Engineer: The target is a thioredoxin family protein from Virgibacillus: MIHITFYTKAKCSLCDEALSLVELLINDYSCTLEIRDIYSNEEWLEKYHLSIPVISVDGIELNCEQISFESLDATFREAQKKHKA

The starting nanobody, numbered sequentially along the chain, is: QVQLVESGGGLVQAGGSLRLSCAASGRTDSIKMMGWFRQAPGKERESVAAISRKGNITHYADSVKGRFTISRDNSKNTVYLQMNSLKPEDTAVYYCAAQDRIGPLYPEYVDYWGQGTQVTVSS

Computed backbone of the complex, before any changes:
């Protein structure tokens, strides 16, 4: 099972758009998604506030400049292959 | 038109556990996330936890993660909040909330609110 973490914040349209892309793809794969608001944790805020949204797929991170439908789909497919292999 | 009804609140000693339930009824087809807010006296309402309809997408407030677990029964449109290792600062009215979009429960996105159930944790 793929473990996904999504880092976001309130009032972030780019974050909302990225999460919509994740919603389109996530049910095609065997995975769970944990959403994290970076303002609830000082370590997350320090690490991610300039790069959100950030998605981690089994530890492989994509930041706001890297997230697209195509990059998400490729990343999910690669993670799924590792779990099946 | 969605109605949310909470149950399971009460008084418990610190270190104890409670399980909250929220049953949704009505036109629930559009609901994508359900979960819980809480509001302590004199404080603003804060998000606690949320779960998607399929149960595969979750959010937890940092202050409750590891202690609280959100879950759902897909056949009953019901979500549960298992609250363990309770602390006096968890004392609040807990409100069930639902929204028509995936994501954390933010007050401005919430489409439906429950009436609230009191949780009191004594030292």
């Amino acid at each position: 099972m793929i473990h996904i973490t999504f880092y976001t914040k309130a009032k972030c349209s780019l974050c909302d758009e990225a999460l919509s892309l994740v919603e389109l793809l996530i049910n095609d794969y065997s995975c769970t998604l944990e959403i994290r608001d970076i303002y609830s944790n000082e370590e997350w805020l320090e690490k991610y506030h300039l790069s959100i949204p950030v998605i981690s797929v089994d530890g492989i991170e994509l930041n706001c400049e890297q997230i697209s439908f195509e990059s998400l789909d490729a990343t999910f497919r690669e993670a799924q292959k590792k779990h099946k292999a | 038109q969605v109605q949310l009804v909470e149950s399971g609140g009460g008084l418990v000693q610190a270190g104890g556990s409670l399980r909250l339930s929220c049953a949704a009824s009505g036109r629930t087809d559009s609901i994508k996330m359900m979960g819980w807010f809480r509001q302590a006296p004199g404080k603003e309402r804060e998000s606690v936890a949320a779960i998607s309809r399929k149960g595969n997408i979750t959010h937890y407030a940092d202050s409750v993660k590891g202690r609280f677990t959100i879950s759902r029964d897909n056949s009953k449109n019901t979500v549960y909040l298992q609250m363990n290792s309770l602390k006096p600062e968890d004392t609040a009215v807990y409100y069930c909330a639902a929204q028509d979009r995936i994501g954390p429960l933010y007050p401005e996105y919430v489409d439906y609110w429950g009436q609230g159930t009191q949780v009191t944790v004594s030292s």

Analyst: Every structure and outcome here comes from a structural model, plausible but unconfirmed by measurement.

Engineer: The first trial is K32Y+Y106D. Binder K32 in CDR1 forms a salt bridge with target E23, while Y106 in CDR3 packs against target K9 and A10 and hydrogen-bonds to D37 and the A10 backbone. Is the variant predicted to retain less affinity than the starting design, our template?

Analyst: Yes, far less, and the model cannot place it reliably. Tyrosine lacks the charge for the salt bridge, and aspartate may repel target D37. Either could be responsible.

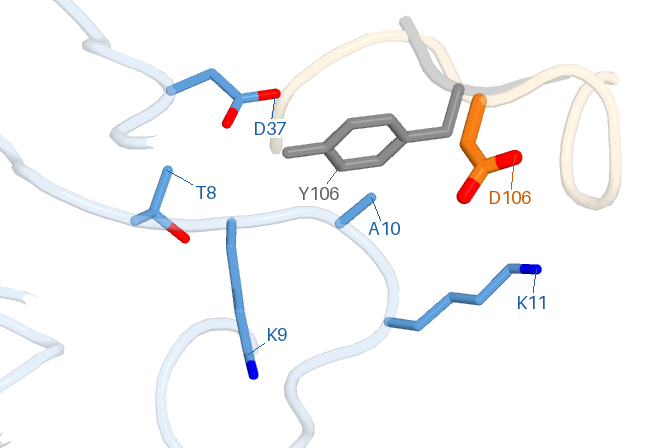
Y106D near target K9, A10 and D37, with the old side chain gray, the new one orange and target residues blue. Here and below, any dashes link polar atoms that lie close in one sampled model; a bond that most other predictions lack is treated as absent in the text.

Engineer: Next is H59N+Y106L+Y109P. Binder H59 in CDR2 rests against target I35, and Y109 in CDR3 hydrogen-bonds to target D16. Does this reduce predicted binding?

Analyst: Yes, sharply, with no dependable pose. Leucine and proline cannot make the tyrosines' hydrogen bonds, and asparagine probably covers I35 less well.

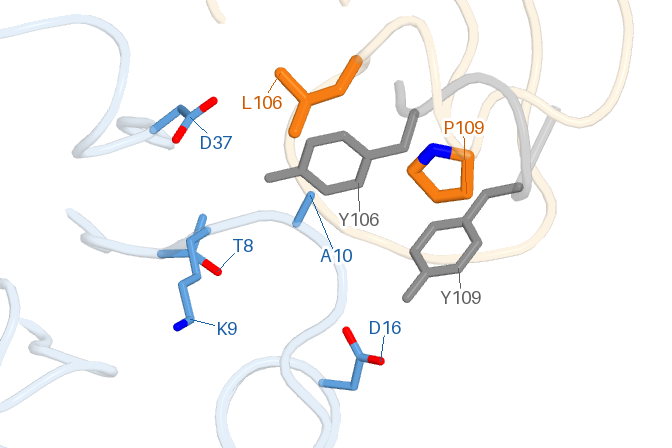
Y106L and Y109P with target A10, D16 and D37.

Engineer: In CDR2, binder K54 leans on target N27, while N56 hydrogen-bonds to N27 and pairs backbones with target L33. Does K54R+N56Y+Y106N give the target a stronger predicted partner?

Analyst: No, a much weaker one, with its position unresolved. Bulkier side chains may crowd N27, and asparagine at 106 lacks tyrosine's ring and reach.

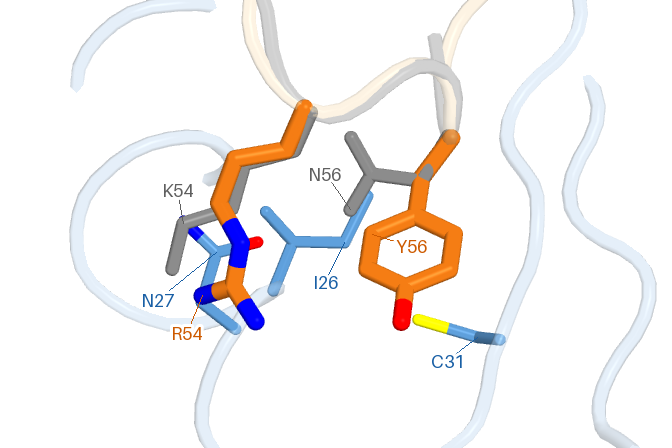
N56Y and K54R near target I26 and N27, overlaid on the earlier pose.

Engineer: Binder S52 in CDR2 has no steady contact, and Y109 still bonds to target D16. Does S52N+Y109R retain less predicted affinity than the template?

Analyst: No, it holds far more and becomes the template. R109 forms a salt bridge with D16, while N52 makes no steady contact and Y106 stops packing on target K9. Pairing a positive charge with D16 is the likeliest explanation, although neither change appears alone.

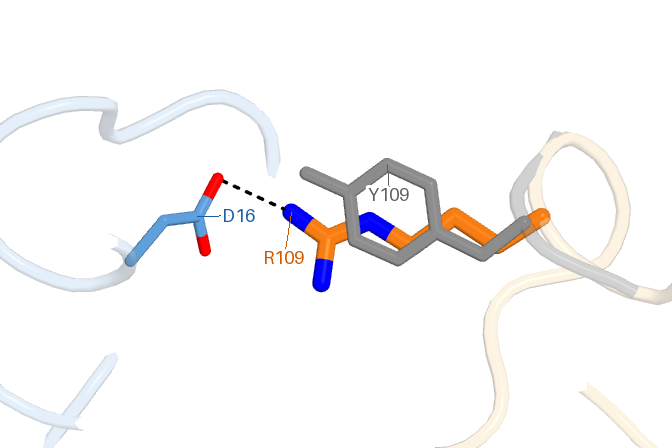
Y109R beside target D16.

Engineer: In CDR3, binder D100 has no lasting contact, while I102 packs against L19 and E23 on a target helix. Does D100N+I102L reduce modelled binding?

Analyst: No, binding holds about level, so the template stays. N100 remains out of contact, and L102 touches the same residues, as suits a hydrophobic side chain of the same size.

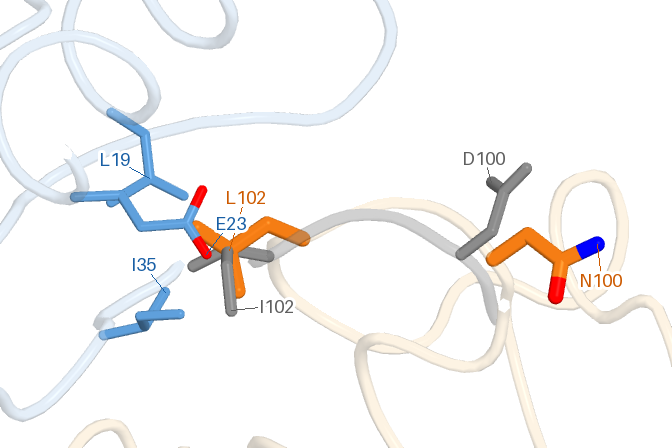
I102L and D100N with target L19, E23 and I35.

Engineer: Binder R101 now only grazes target D16, and I102 still rests on the helix. Is R101K+I102D expected to make a stronger partner?

Analyst: No, a far weaker one, without a credible pose. Lysine keeps the charge, so aspartate is the likelier problem: it puts a negative charge against hydrophobic L19 and acidic E23.

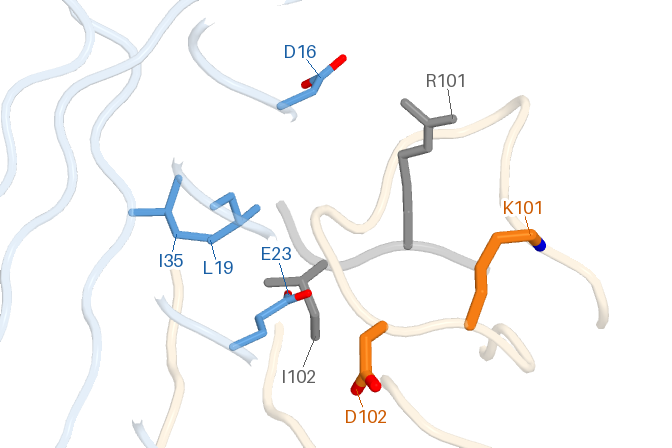
I102D and R101K near target D16, L19 and E23.

Engineer: Binder G103 brushes target L19 and I35, and R109 has its salt bridge with D16. Is G103N+R109T predicted to retain less affinity?

Analyst: Yes, much less, and its placement is uncertain. Threonine is short and uncharged, so it cannot keep that bridge, and there may be little room for a side chain at 103.

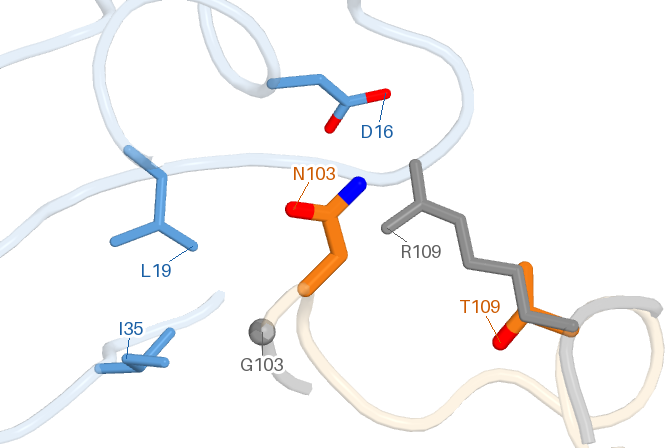
G103N and R109T with target D16, L19 and I35.

Engineer: Following binder I102 and G103, P104 sits against T8 and I35 on the target's strands. Does I102Y+G103I+P104N reduce predicted binding?

Analyst: Yes, heavily, and no reliable pose emerges. The added bulk at 102 and 103 may crowd the interface, while polar asparagine seems poorly suited to covering I35.

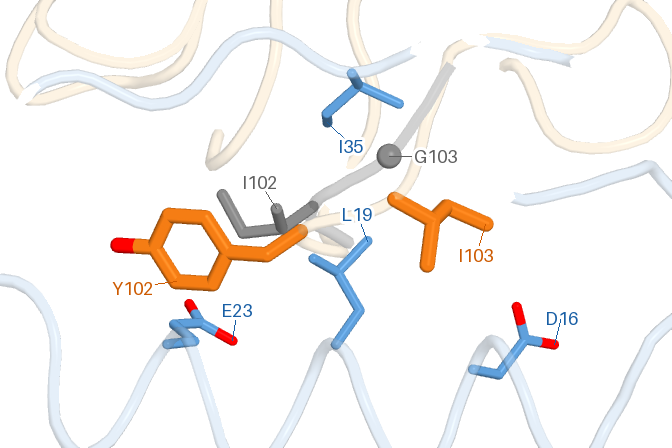
I102Y and G103I near target L19, E23 and I35, overlaid on the earlier pose.

Engineer: N56L+R109D replaces the binder residues that bond to target N27 and D16, respectively. Does the model favor it as a stronger partner?

Analyst: No, it is predicted to be far weaker, with no settled pose. Aspartate at 109 would face a like charge in D16, and leucine's side chain cannot hydrogen-bond to N27.

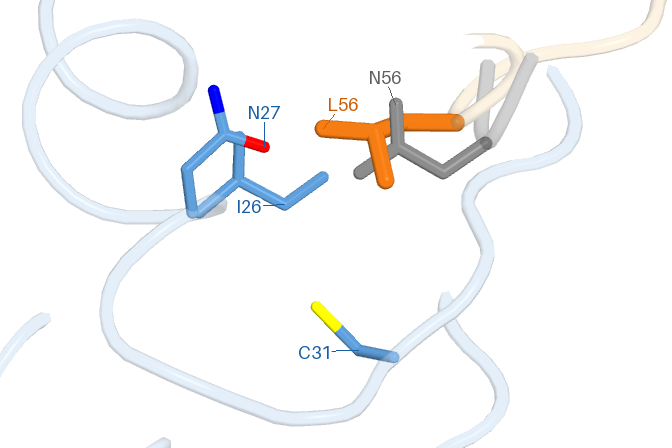
N56L near target I26 and N27, overlaid on the earlier pose.

Engineer: Now D100N+R101K+I102L. Binder D100 lacks a steady contact, R101 skims target D16, and I102 lies on L19 and E23. Does it retain less predicted affinity?

Analyst: No, it holds more and becomes the template. K101 packs against D16, L102 keeps the helix contacts, and N100 still has none. Elsewhere, binder K54 gains a hydrogen bond to the target N27 backbone and I57 reaches E23, while K32 loses its salt bridge. Since D100N+I102L was about neutral, R101K appears to make the difference in this background, perhaps because lysine fits better beside R109.

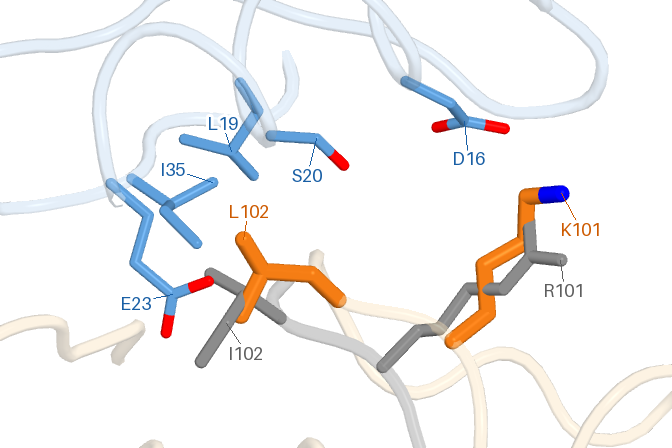
I102L and R101K with target D16, L19 and E23.

Engineer: In this template, binder N52 hydrogen-bonds to target E23, T58 pairs its backbone with target L33 and I35, and H59 packs on I35. Does N52K+T58H+H59N reduce modelled binding?

Analyst: Yes, greatly, leaving the pose in doubt. Threonine favors a strand conformation, so histidine may loosen the backbone pairing, but the three effects cannot be separated.

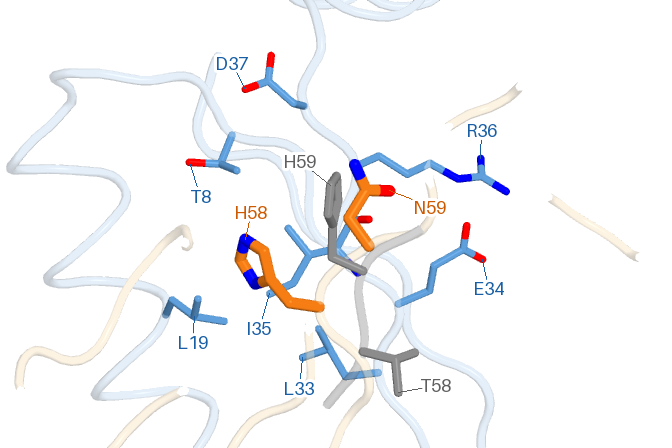
T58H and H59N along target L33, E34 and I35, overlaid on the earlier pose.

Engineer: Binder K54 hydrogen-bonds to target N27, K101 rests on D16, and G103 lightly touches L19 and I35. Is K54S+K101H+G103M a stronger predicted partner?

Analyst: No, a far weaker one that the model cannot position with confidence. Serine may fall short of N27, histidine is mostly uncharged, and methionine may overfill the space at 103.

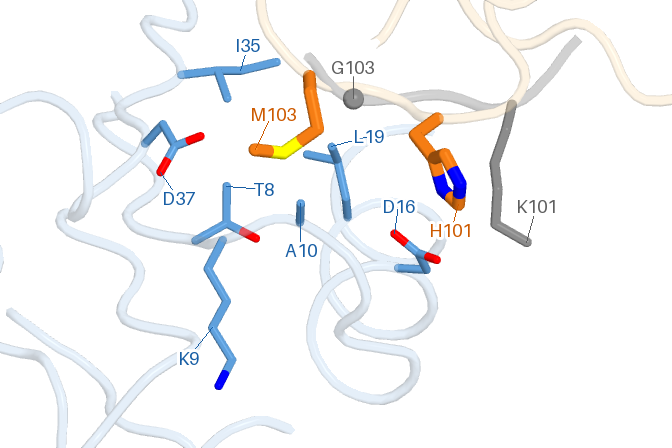
G103M and K101H near target D16, L19 and I35.

Engineer: Binder I57 in CDR2 nestles among target E23, I26, L33 and I35, while Y106 bonds to D37 and the A10 backbone. Does I57A+Y106H retain less computed affinity?

Analyst: Yes, far less, with no trustworthy pose. Alanine would leave a largely hydrophobic patch unfilled, and histidine is probably too short to reproduce tyrosine's bonds.

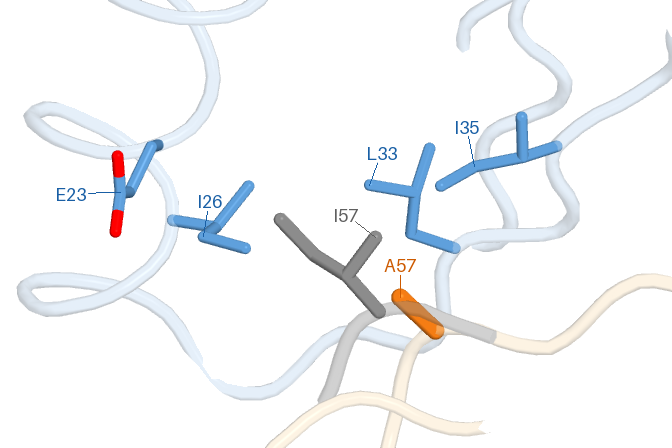
I57A among target E23, I26, L33 and I35.

Engineer: Binder L102 covers target L19 and E23, and P104 covers T8 and I35. Is L102F+P104G expected to reduce binding?

Analyst: Yes, by a wide margin, and the pose is unclear. Phenylalanine may be too large here, while glycine removes the packing at 104 and probably makes the loop floppier.

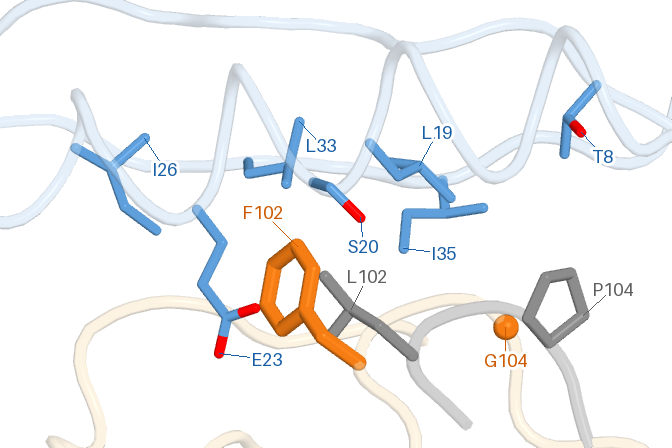
L102F and P104G with target T8, L19, E23 and I35.

Engineer: I57W+Y106I again changes the binder's contacts with the patch around target I26 and with A10 and D37. Does it make a stronger predicted partner?

Analyst: No, a much weaker one, in a different pose. W57 packs against target E23 and L24 and hydrogen-bonds to the S20 backbone, while I106 has no steady contact. Tryptophan may not fit the original patch, and isoleucine cannot supply tyrosine's hydroxyl.

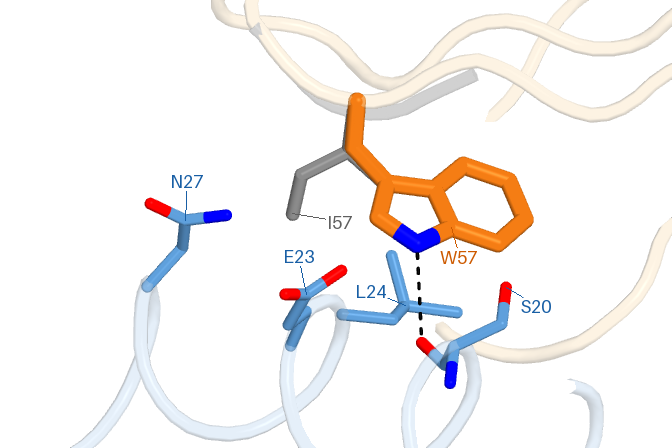
I57W near target S20, E23 and L24, with the old binder overlaid on the new pose.

Engineer: Binder P104 lies against target T8 and I35, and E108 in CDR3 makes only slight contact with target K11. Does P104I+E108Y retain less predicted affinity?

Analyst: No, it holds more and becomes the template. I104 keeps proline's contacts and extends to D37, while Y108 packs against K11 and hydrogen-bonds to its backbone. Binder K54 loses its bond to the N27 backbone. Both new side chains plausibly help by covering more surface, though their shares are unknown.

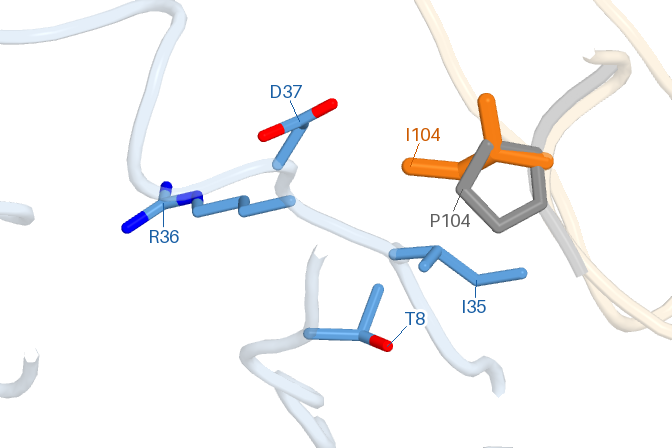
P104I with target T8, I35 and D37.

Engineer: L102A+Y108L+R109L changes the binder's contacts with target L19 and E23, K11, and D16, respectively. Does it reduce predicted binding?

Analyst: Yes, severely, with no convincing pose. Alanine offers less packing, and the leucines can make neither tyrosine's hydrogen bond nor arginine's salt bridge.

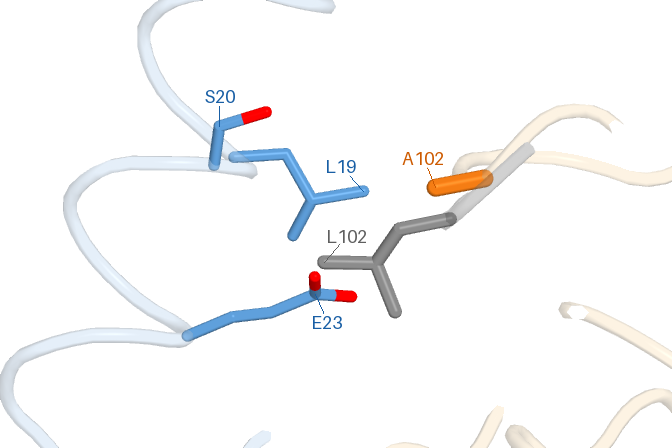
L102A beside target L19, S20 and E23.

Engineer: Which design comes out best overall?

Analyst: The template carrying S52N+D100N+R101K+I102L+P104I+E108Y+Y109R. It is predicted to bind far better than the start, with a confidently modelled interface. Its sequence is: QVQLVESGGGLVQAGGSLRLSCAASGRTDSIKMMGWFRQAPGKERESVAAINRKGNITHYADSVKGRFTISRDNSKNTVYLQMNSLKPEDTAVYYCAAQNKLGILYPYRVDYWGQGTQVTVSS

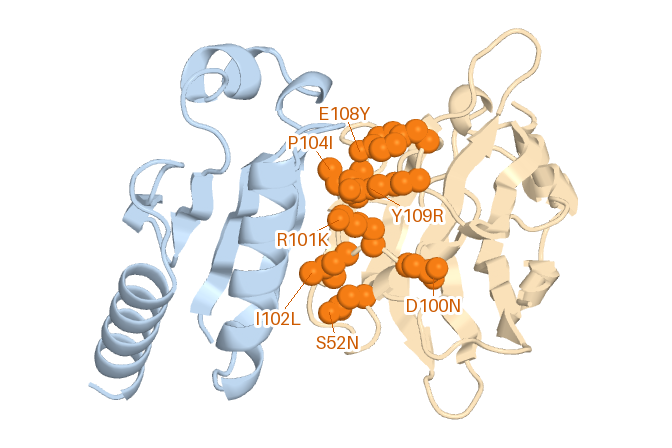
The whole final complex, with the target pale blue, the binder pale orange and side chains that differ from the start as orange spheres.

Engineer: What does this target want from a binder?

Analyst: The predictions favor a CDR2 that pairs backbones with the target strand at L33 and I35, through binder N56 and T58, with I57 and H59 packing alongside. In the framework, binder D62 meets target N41 and W44, and K65 forms a salt bridge with E34 despite the nearby positive R36. No trial changes those two.

In CDR3, they favor positive side chains facing target D16, namely K101 and R109. Medium-sized aliphatic residues suit the hydrophobic surface: leucine or isoleucine at 102 against L19, and isoleucine at 104 against T8 and I35. Tyrosines at 106 and 108 combine packing with hydrogen bonds to the target loop at A10 and K11, and Y106 also bonds to D37.

They disfavor acidic residues facing target D16, E23 or D37, much smaller or aromatic side chains at binder 57 and 102, and replacing G103 or Y106. Each of those warnings rests on trials with several changes, so the blame for any single one remains an inference.